A largely helical surface that mixes greasy side chains with charged and polar ones poses a double problem: a binder has to shield nonpolar groups from water without stranding their polar neighbours. Here that surface belongs to a DUF695 domain-containing protein from Oscillospiraceae, and the binder is a nanobody.

Target sequence: MFFRKKDKTPKNFKIDELKFLSDEAKNAFNILEITETSQLVGKEGDNFYLDYCVESGDVADKVILYEMRTAVYFANTPKPDEKKLRWWYWKDNNTENEDLIENDNI

Starting nanobody: QVQLVETGGGLVQPGGSLRLSCTASGFTSDISFMNWVRQAPGKGLEWLSRIYERTGSTKYADSVKGRFTISRDNAKNTLYLQMNSLQPDDTAVYFCARAEVDRDTFLLTVVSWGQGTQVTVSS

Structure prediction before any mutation:
């Protein structure tokens, strides 16, 4: 029996290098003193969104929540699926639509 | 379930200081807010301060800013309110309250209250 166990540790990137993040999402992470994807490993994007809302003193745009979920997925996935690097994949209401997107109707 | 018990109330002269404690028992989570609230005789509830347990971020009502300090000892699972420069208008029952975030709506819900501790500021 053989299997190849690839490193489970994805490569570390600077948050500012992530092209799938908006400038607003990059700024939100920087305000939280999160500058590298290694800081997202084993974490929850929803917690970062809540932290950002607390620090800013206001309820932030929900797109930032979805982008933070995307960044966490990226940081925890050695070979990320390109479709899952789109923030709308991570919308709360689109979990069921995600299943529909995987159907041949698209 | 989280149970909260306040201690440290009492009688103090104007200009004095008092430190309230709120000890939590049961399940706790860092995705929560601990609050101090008071109720003066014949009045409604007045929110005073909160600490966001995940980051330690604090916020104060204008009426107590600069005089009161919220803090937390994570090892003892205990919330504190240091109250300085106390005046007769600070006379109230002081409550601690735990609020948690609903993960689906991102709204806060108060999930537990302490029974309160009386603070009386009088000559």
């Amino acid at each position: 029996m053989f299997f190849r166990k690839k490193d489970k540790t994805p490569k570390n990137f600077k948050i500012d290098e992530l092209k799938f993040l908006s400038d607003e999402a990059k700024n939100a992470f920087n305000i939280l003193e999160i500058t590298e994807t290694s800081q997202l490993v084993g974490k929850e994007g929803d917690n970062f969104y809540l932290d950002y809302c607390v620090e800013s003193g206001d309820v932030a745009d929900k797109v930032i929540l979805y982008e933070m979920r995307t960044a966490v997925y990226f940081a925890n996935t050695p070979k990320p699926d390109e479709k899952k690097l789109r923030w709308w994949y991570w919308k709360d209401n689109n979990t069921e639509n995600e299943d529909l997107i995987e159907n041949d109707n698209i | 379930q989280v149970q909260l018990v306040e201690t440290g109330g009492g009688l103090v002269q104007p200009g004095g200081s008092l430190r309230l404690s709120c000890t939590a028992s049961g399940f706790t989570s860092d995705i929560s807010f601990m609050n101090w609230v008071r109720q003066a005789p014949g009045k409604g509830l007045e929110w005073l301060s909160r600490i966001y347990e995940r980051t330690g971020s604090t916020k104060y009502a204008d009426s107590v800013k600069g005089r009161f300090t919220i803090s937390r000892d994570n090892a003892k699972n205990t919330l504190y309110l240091q109250m300085n420069s106390l005046q007769p208008d600070d006379t109230a029952v002081y409550f601690c309250a735990r609020a948690e975030v609903d993960r689906d709506t991102f709204l806060l819900t108060v999930v537990s209250w302490g029974q309160g501790t009386q603070v009386t500021v009088s000559s």

Every structure and every effect on binding described here is computed, not measured. Residues are numbered sequentially along each chain, not by an antibody scheme. Each step modifies the best design so far and is compared with it.

The first step puts asparagine in place of Tyr52 and histidine in place of Arg54, both in the nanobody's CDR2. Tyr52 lies against the target's Leu50, Asp51 and Val54 and hydrogen-bonds to Asp51, while Arg54 touches the target's Asn47 and forms a salt bridge with the same aspartate. Predicted binding is reduced, and the variant cannot be placed reliably on the target. Asparagine lacks the broad ring, and histidine is short and mostly neutral, so the pair probably loosens the hold around Asp51.

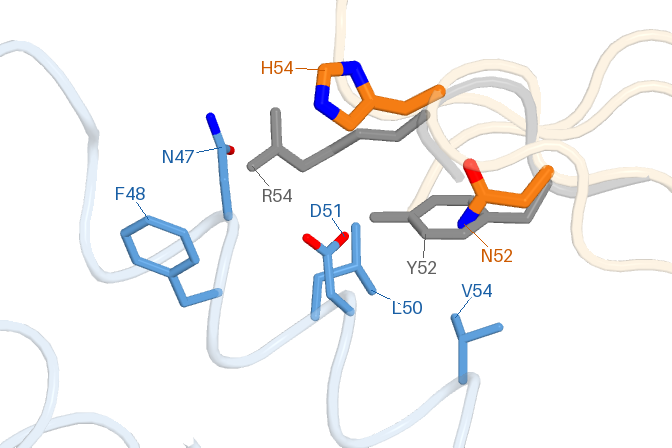
Asparagine in place of Tyr52 and histidine in place of Arg54, with old side chains gray, new ones orange, and target residues including Asn47, Leu50, Asp51 and Val54 blue. Each close-up shows one of several predicted models, with close polar atoms joined by dashes; a bond that most other predictions lack is treated as absent in the text.

Isoleucine in place of Leu108 alters a CDR3 residue that has no consistent contact with the target. This replacement reduces predicted binding and leaves the complex poorly defined. The contacts do not explain the result.

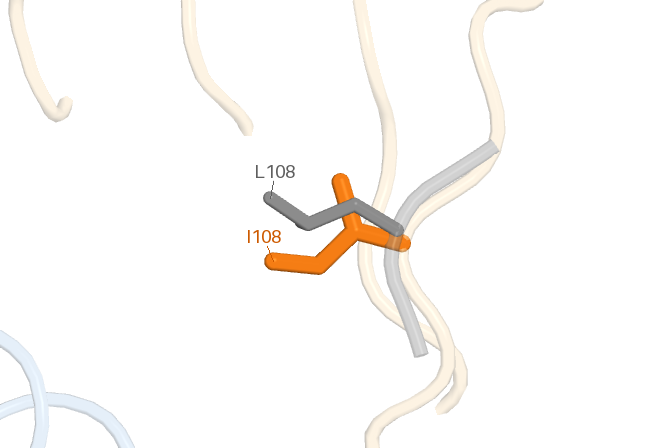
Isoleucine in place of Leu108, with no target residue near enough to be drawn.

The next step combines valine in place of Phe33, in CDR1, with methionine in place of Tyr52. Both original rings rest on the target's Val54, and the tyrosine also meets its Leu50 and Asp51. Predicted binding is reduced, with no dependable arrangement to inspect. Methionine cannot reproduce the hydrogen bond to Asp51, a plausible cost, but the effect of the valine cannot be separated from it.

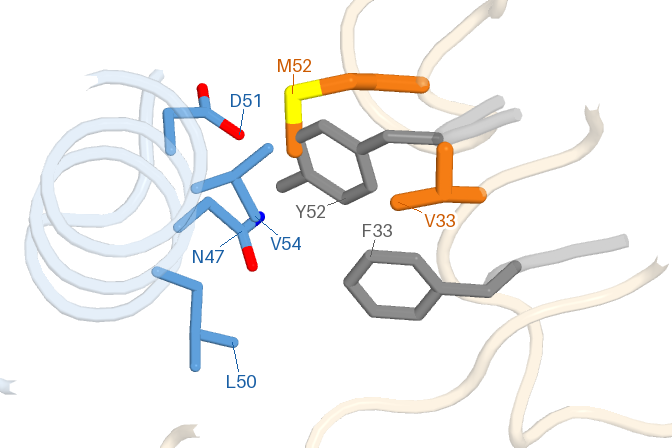
Valine in place of Phe33 and methionine in place of Tyr52, beside the target's Asn47, Leu50, Asp51 and Val54.

Arginine in place of Tyr52 and lysine in place of Arg54 change the two nanobody residues that make polar bonds to the target's Asp51. For this pair, predicted binding is reduced, and the docking is uncertain. Extra positive charge near the aspartate does not appear to make up for the shape and bonding geometry of the original side chains.

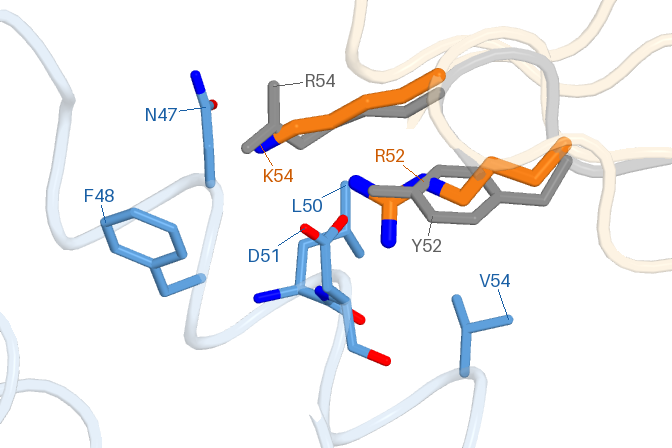
Arginine in place of Tyr52 and lysine in place of Arg54, near the target's Asn47, Leu50, Asp51 and Val54.

In CDR3, leucine in place of Phe106 exchanges a ring that sits against the target's Asp46, Tyr49 and Leu65. The result is reduced predicted binding, without a trustworthy model of the new contacts. Leucine is still hydrophobic, so the loss may reflect its smaller size and lack of a flat face.

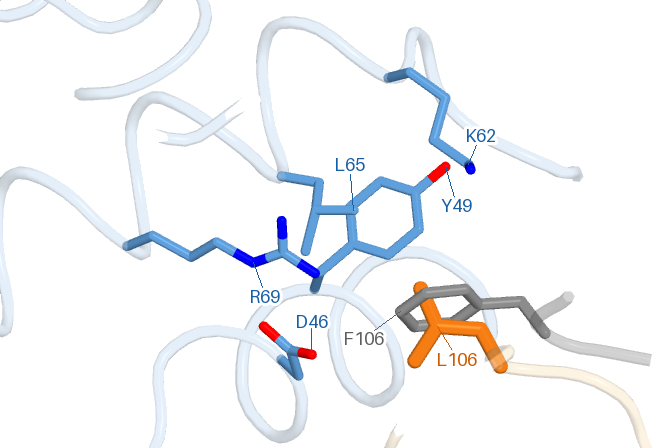
Leucine in place of Phe106, among the target's Asp46, Tyr49, Lys62 and Leu65.

Another step puts tyrosine in place of Phe33 and histidine in place of Thr55. The phenylalanine contacts the target's Val54, and the CDR2 threonine its Asp51. Predicted binding is reduced, and no clear binding mode emerges. Both replacements add bulk, so crowding is possible, though neither can be singled out.

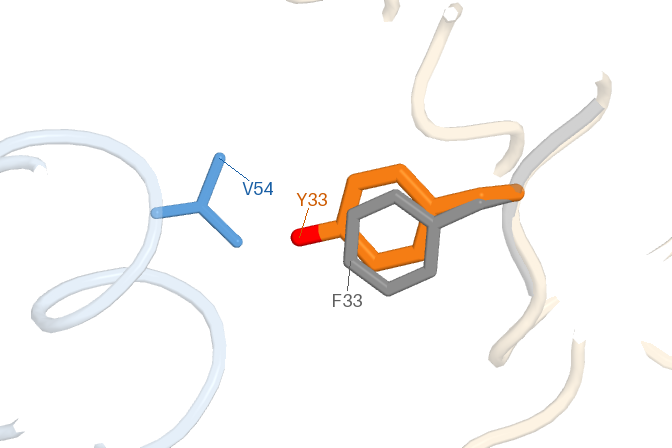
Tyrosine in place of Phe33, next to the target's Val54.

Glycine in place of Ser57 removes a small CDR2 side chain that only grazes the target's Val54 and Glu55. Predicted binding is reduced, and the nanobody's position becomes unclear. Such light contact explains little, but the flexibility of glycine might unsettle the loop that faces the target's Asp51.

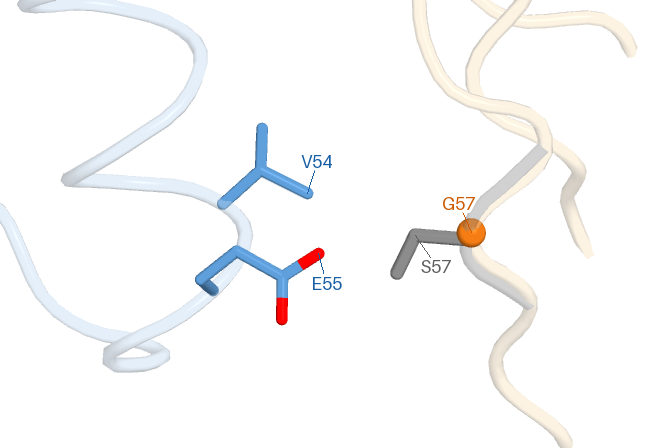
Glycine in place of Ser57, near the target's Val54 and Glu55.

The following step joins glycine in place of Ser57 with leucine in place of Phe106. It affects both the faint contact with the target's Val54 and Glu55 and the ring contact with its Asp46, Tyr49 and Leu65. Together the replacements reduce predicted binding and yield no reliable complex. Each is unfavorable alone, and nothing suggests that one compensates for the other.

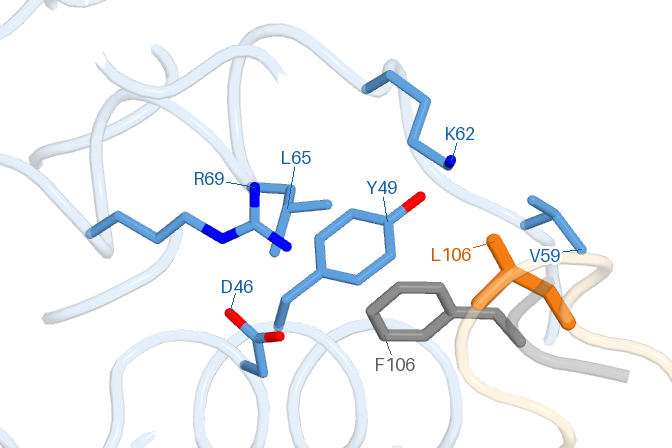
Leucine in place of Phe106, with the target's Asp46, Tyr49, Val59, Lys62 and Leu65.

Threonine in place of Ile31 and tyrosine in place of Phe106 are next, still on the starting design. The CDR1 isoleucine brushes the target's Asn47 and Leu50, and the phenylalanine meets its Asp46, Tyr49 and Leu65. Predicted binding is improved, and both replacements are carried forward. Thr31 now rests against the target's Leu50, while Tyr106 contacts its Tyr49, Leu50 and Lys62. Tyrosine keeps the ring and adds a hydroxyl, which may suit a patch bordered by lysine, although this step alone cannot divide the credit.

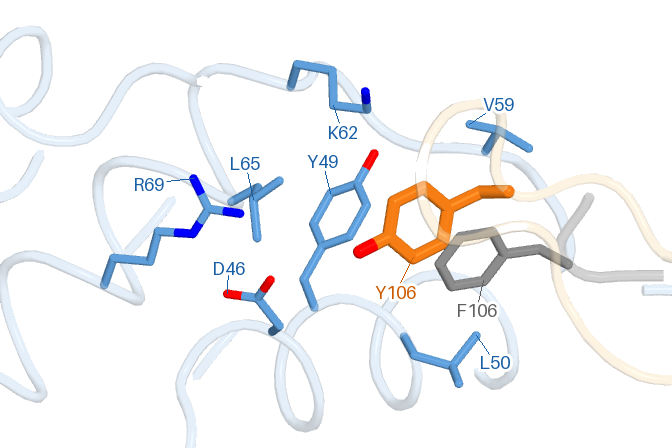
Tyrosine in place of Phe106, among target residues including Tyr49, Leu50, Lys62 and Leu65.

On this background, tyrosine in place of Lys59 in CDR2 is paired with valine in place of Leu107 in CDR3. Both old residues reach the target's C-terminal stretch, where the lysine hydrogen-bonds to the backbone of Asp104 and the leucine leans on Ile101. Predicted binding is greatly reduced, and the modelled placement is unreliable. Losing a flexible, charged hydrogen-bond donor and shortening a nonpolar side chain could each contribute.

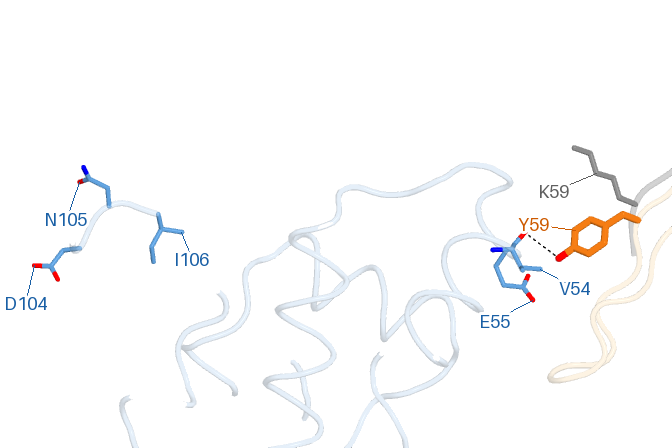
Tyrosine in place of Lys59, near the target's Glu55, Asp104, Asn105 and Ile106.

A further step puts tyrosine in place of Arg50 in CDR2 and arginine in place of Leu108. In the best design so far, Arg50 hydrogen-bonds to the backbone of the target's Asn105 and Ile106, and Leu108 lies against that same isoleucine. Predicted binding is essentially unchanged, and the pair is not kept. The nanobody shifts, both new side chains only skim the target's Val54, and the nanobody's Trp47 loses contact with the target's Asn105. These particular contacts with the chain end may therefore be dispensable, or the shift may offset their loss.

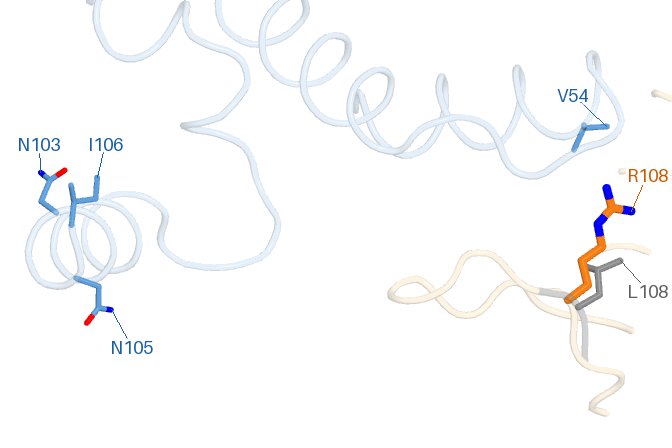
Arginine in place of Leu108, with the target's Val54, Asn103, Asn105 and Ile106.

Isoleucine in place of Phe33 is tested alone, at a stage when the ring covers the target's Leu50 and Val54. Predicted binding is greatly improved, making this the best design so far. The nanobody adopts a different orientation, in which Ile33 sits against Val54. A compact, branched hydrophobic side chain probably lets the surrounding loops fit the helix better than a ring does. The similar valine fared poorly earlier, but it is smaller and came with the loss of the nanobody's Tyr52.

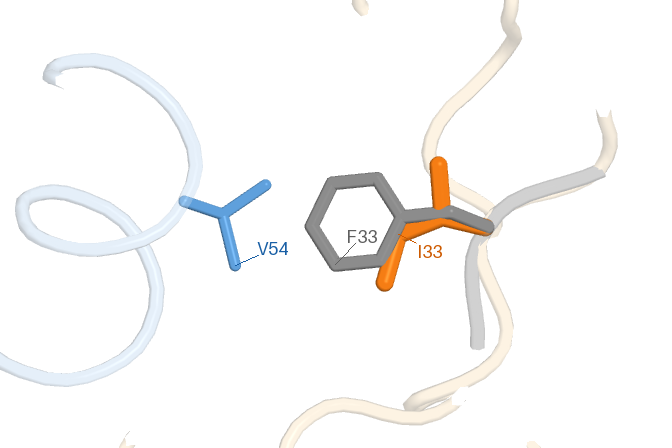
Isoleucine in place of Phe33 beside the target's Val54, with the two nanobodies overlaid.

Two CDR3 replacements follow: tyrosine in place of Arg103 and arginine in place of Thr105. Arg103 hydrogen-bonds to the target's Asn47 and lies along its Leu50, whereas Thr105 makes only glancing contact with its Val59. Predicted binding is sharply reduced, and the variant has no well-defined position. The loss of arginine's combined polar and nonpolar contacts is a likely cause, although a long, charged side chain at position 105 could also interfere.

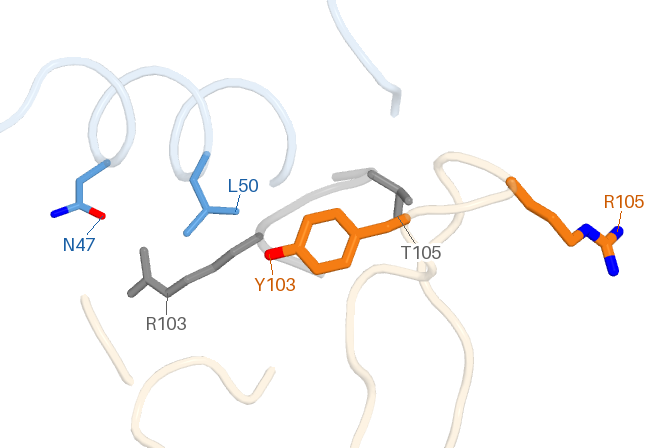
Tyrosine in place of Arg103 and arginine in place of Thr105, with the target's Asn47 and Leu50.

Isoleucine in place of Thr31 restores the starting residue at a position that now only brushes the target's Leu50. With this reversal, predicted binding is reduced, so threonine stays. Isoleucine touches Leu50 just as lightly, and the contacts do not account for the difference. A small polar residue may simply be better suited to the edge of the interface.

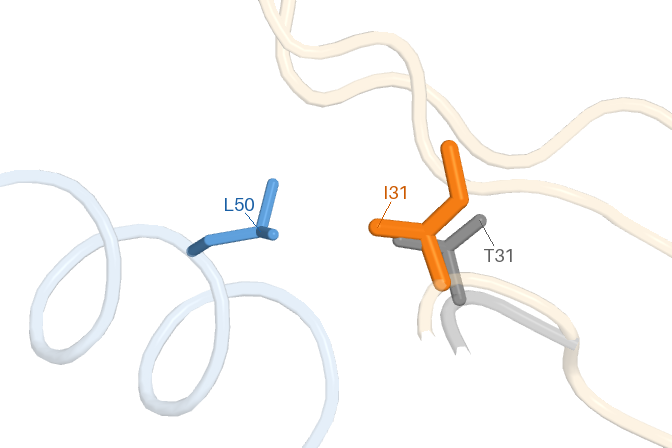
Isoleucine in place of Thr31, near the target's Leu50.

Serine in place of Asp102 is then combined with isoleucine in place of Leu108. In CDR3, the aspartate grazes the target's Leu50 and the leucine its Val54. The pair improves predicted binding and is retained. Ser102 remains a marginal contact, but Ile108 settles firmly against Val54. Closer nonpolar packing may explain the gain, as may removing a negative charge near an acidic helix. The same isoleucine was unfavorable in the starting design, so any benefit from it would depend on the surrounding residues and orientation.

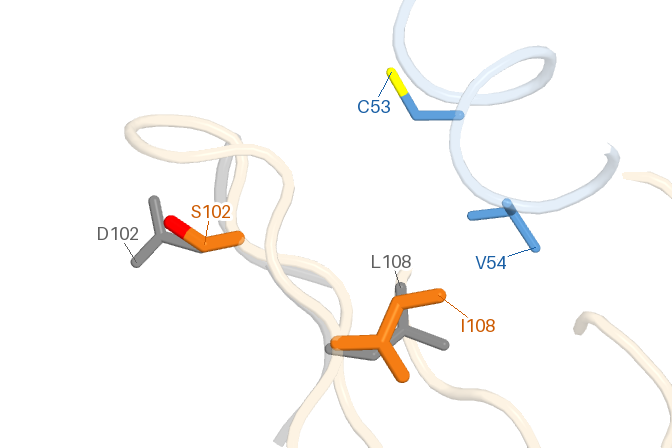
Serine in place of Asp102 and isoleucine in place of Leu108, with the target's Cys53 and Val54.

The next step puts alanine in place of Ser57 and glutamine in place of Tyr106. The serine now hydrogen-bonds to the target's Glu55, and the tyrosine spans its Tyr49, Leu50, Cys53, Val59 and Lys62. Predicted binding is reduced. Ala57 loses the hydrogen bond and scarcely reaches Glu55, while Gln106 keeps Tyr49, Cys53 and Val59 but gives up Leu50 and Lys62. The nanobody's Lys59 gains packing against Glu55, apparently too little to offset these losses.

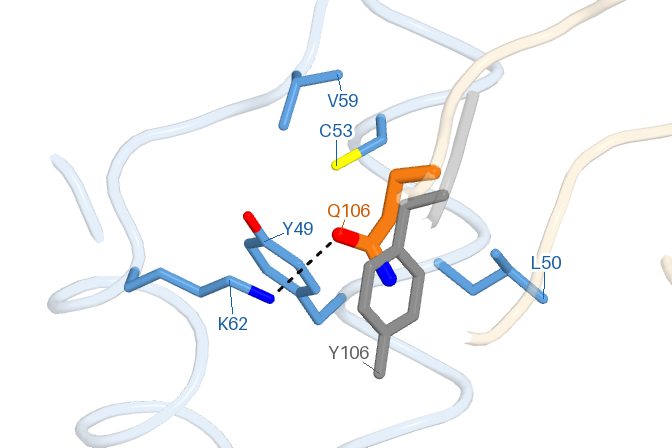
Glutamine in place of Tyr106, among the target's Tyr49, Leu50, Cys53, Val59 and Lys62.

The best design overall differs from the start by Thr31, Ile33, Ser102, Tyr106 and Ile108. Its predicted binding is greatly improved over that of the starting nanobody, and its interface is modelled with confidence.

Final nanobody: QVQLVETGGGLVQPGGSLRLSCTASGFTSDTSIMNWVRQAPGKGLEWLSRIYERTGSTKYADSVKGRFTISRDNAKNTLYLQMNSLQPDDTAVYFCARAEVSRDTYLITVVSWGQGTQVTVSS

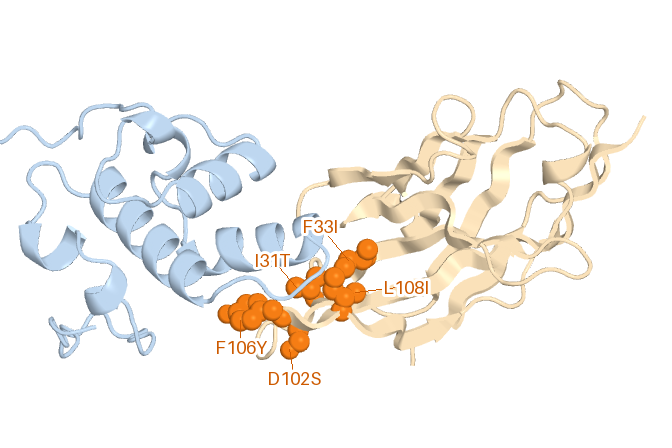
The whole final complex, with the target pale blue, the nanobody pale orange and the side chains that differ from the start as orange spheres.

The predictions favor a binder that covers the target's Leu50 and Val54 with compact nonpolar side chains, here Ile33, Val101 and Ile108. Position 33 gives the clearest evidence, with isoleucine far ahead of phenylalanine. Position 106 appears instead to need an aromatic ring, with tyrosine spreading from the target's Tyr49 to its Lys62 and the neighbouring nanobody residue Leu107 resting on the target's Val59.

Around this core, the favored design supplies specific polar partners. The nanobody's Tyr52 and Arg54 bond to the target's Asp51, with Thr55 packed alongside. Its Arg50, Ser57 and Lys59 engage the target's Glu55, and its Arg103 hydrogen-bonds to the target's Asn47. Small polar residues occupy the margin at positions 31 and 102. The predictions argue against glycine at 57, leucine at 106 and isoleucine at 31. On the less direct evidence of paired replacements, they also argue against disturbing the side chains that bond to the target's Asp51 and Asn47, even when the substitute keeps a positive charge.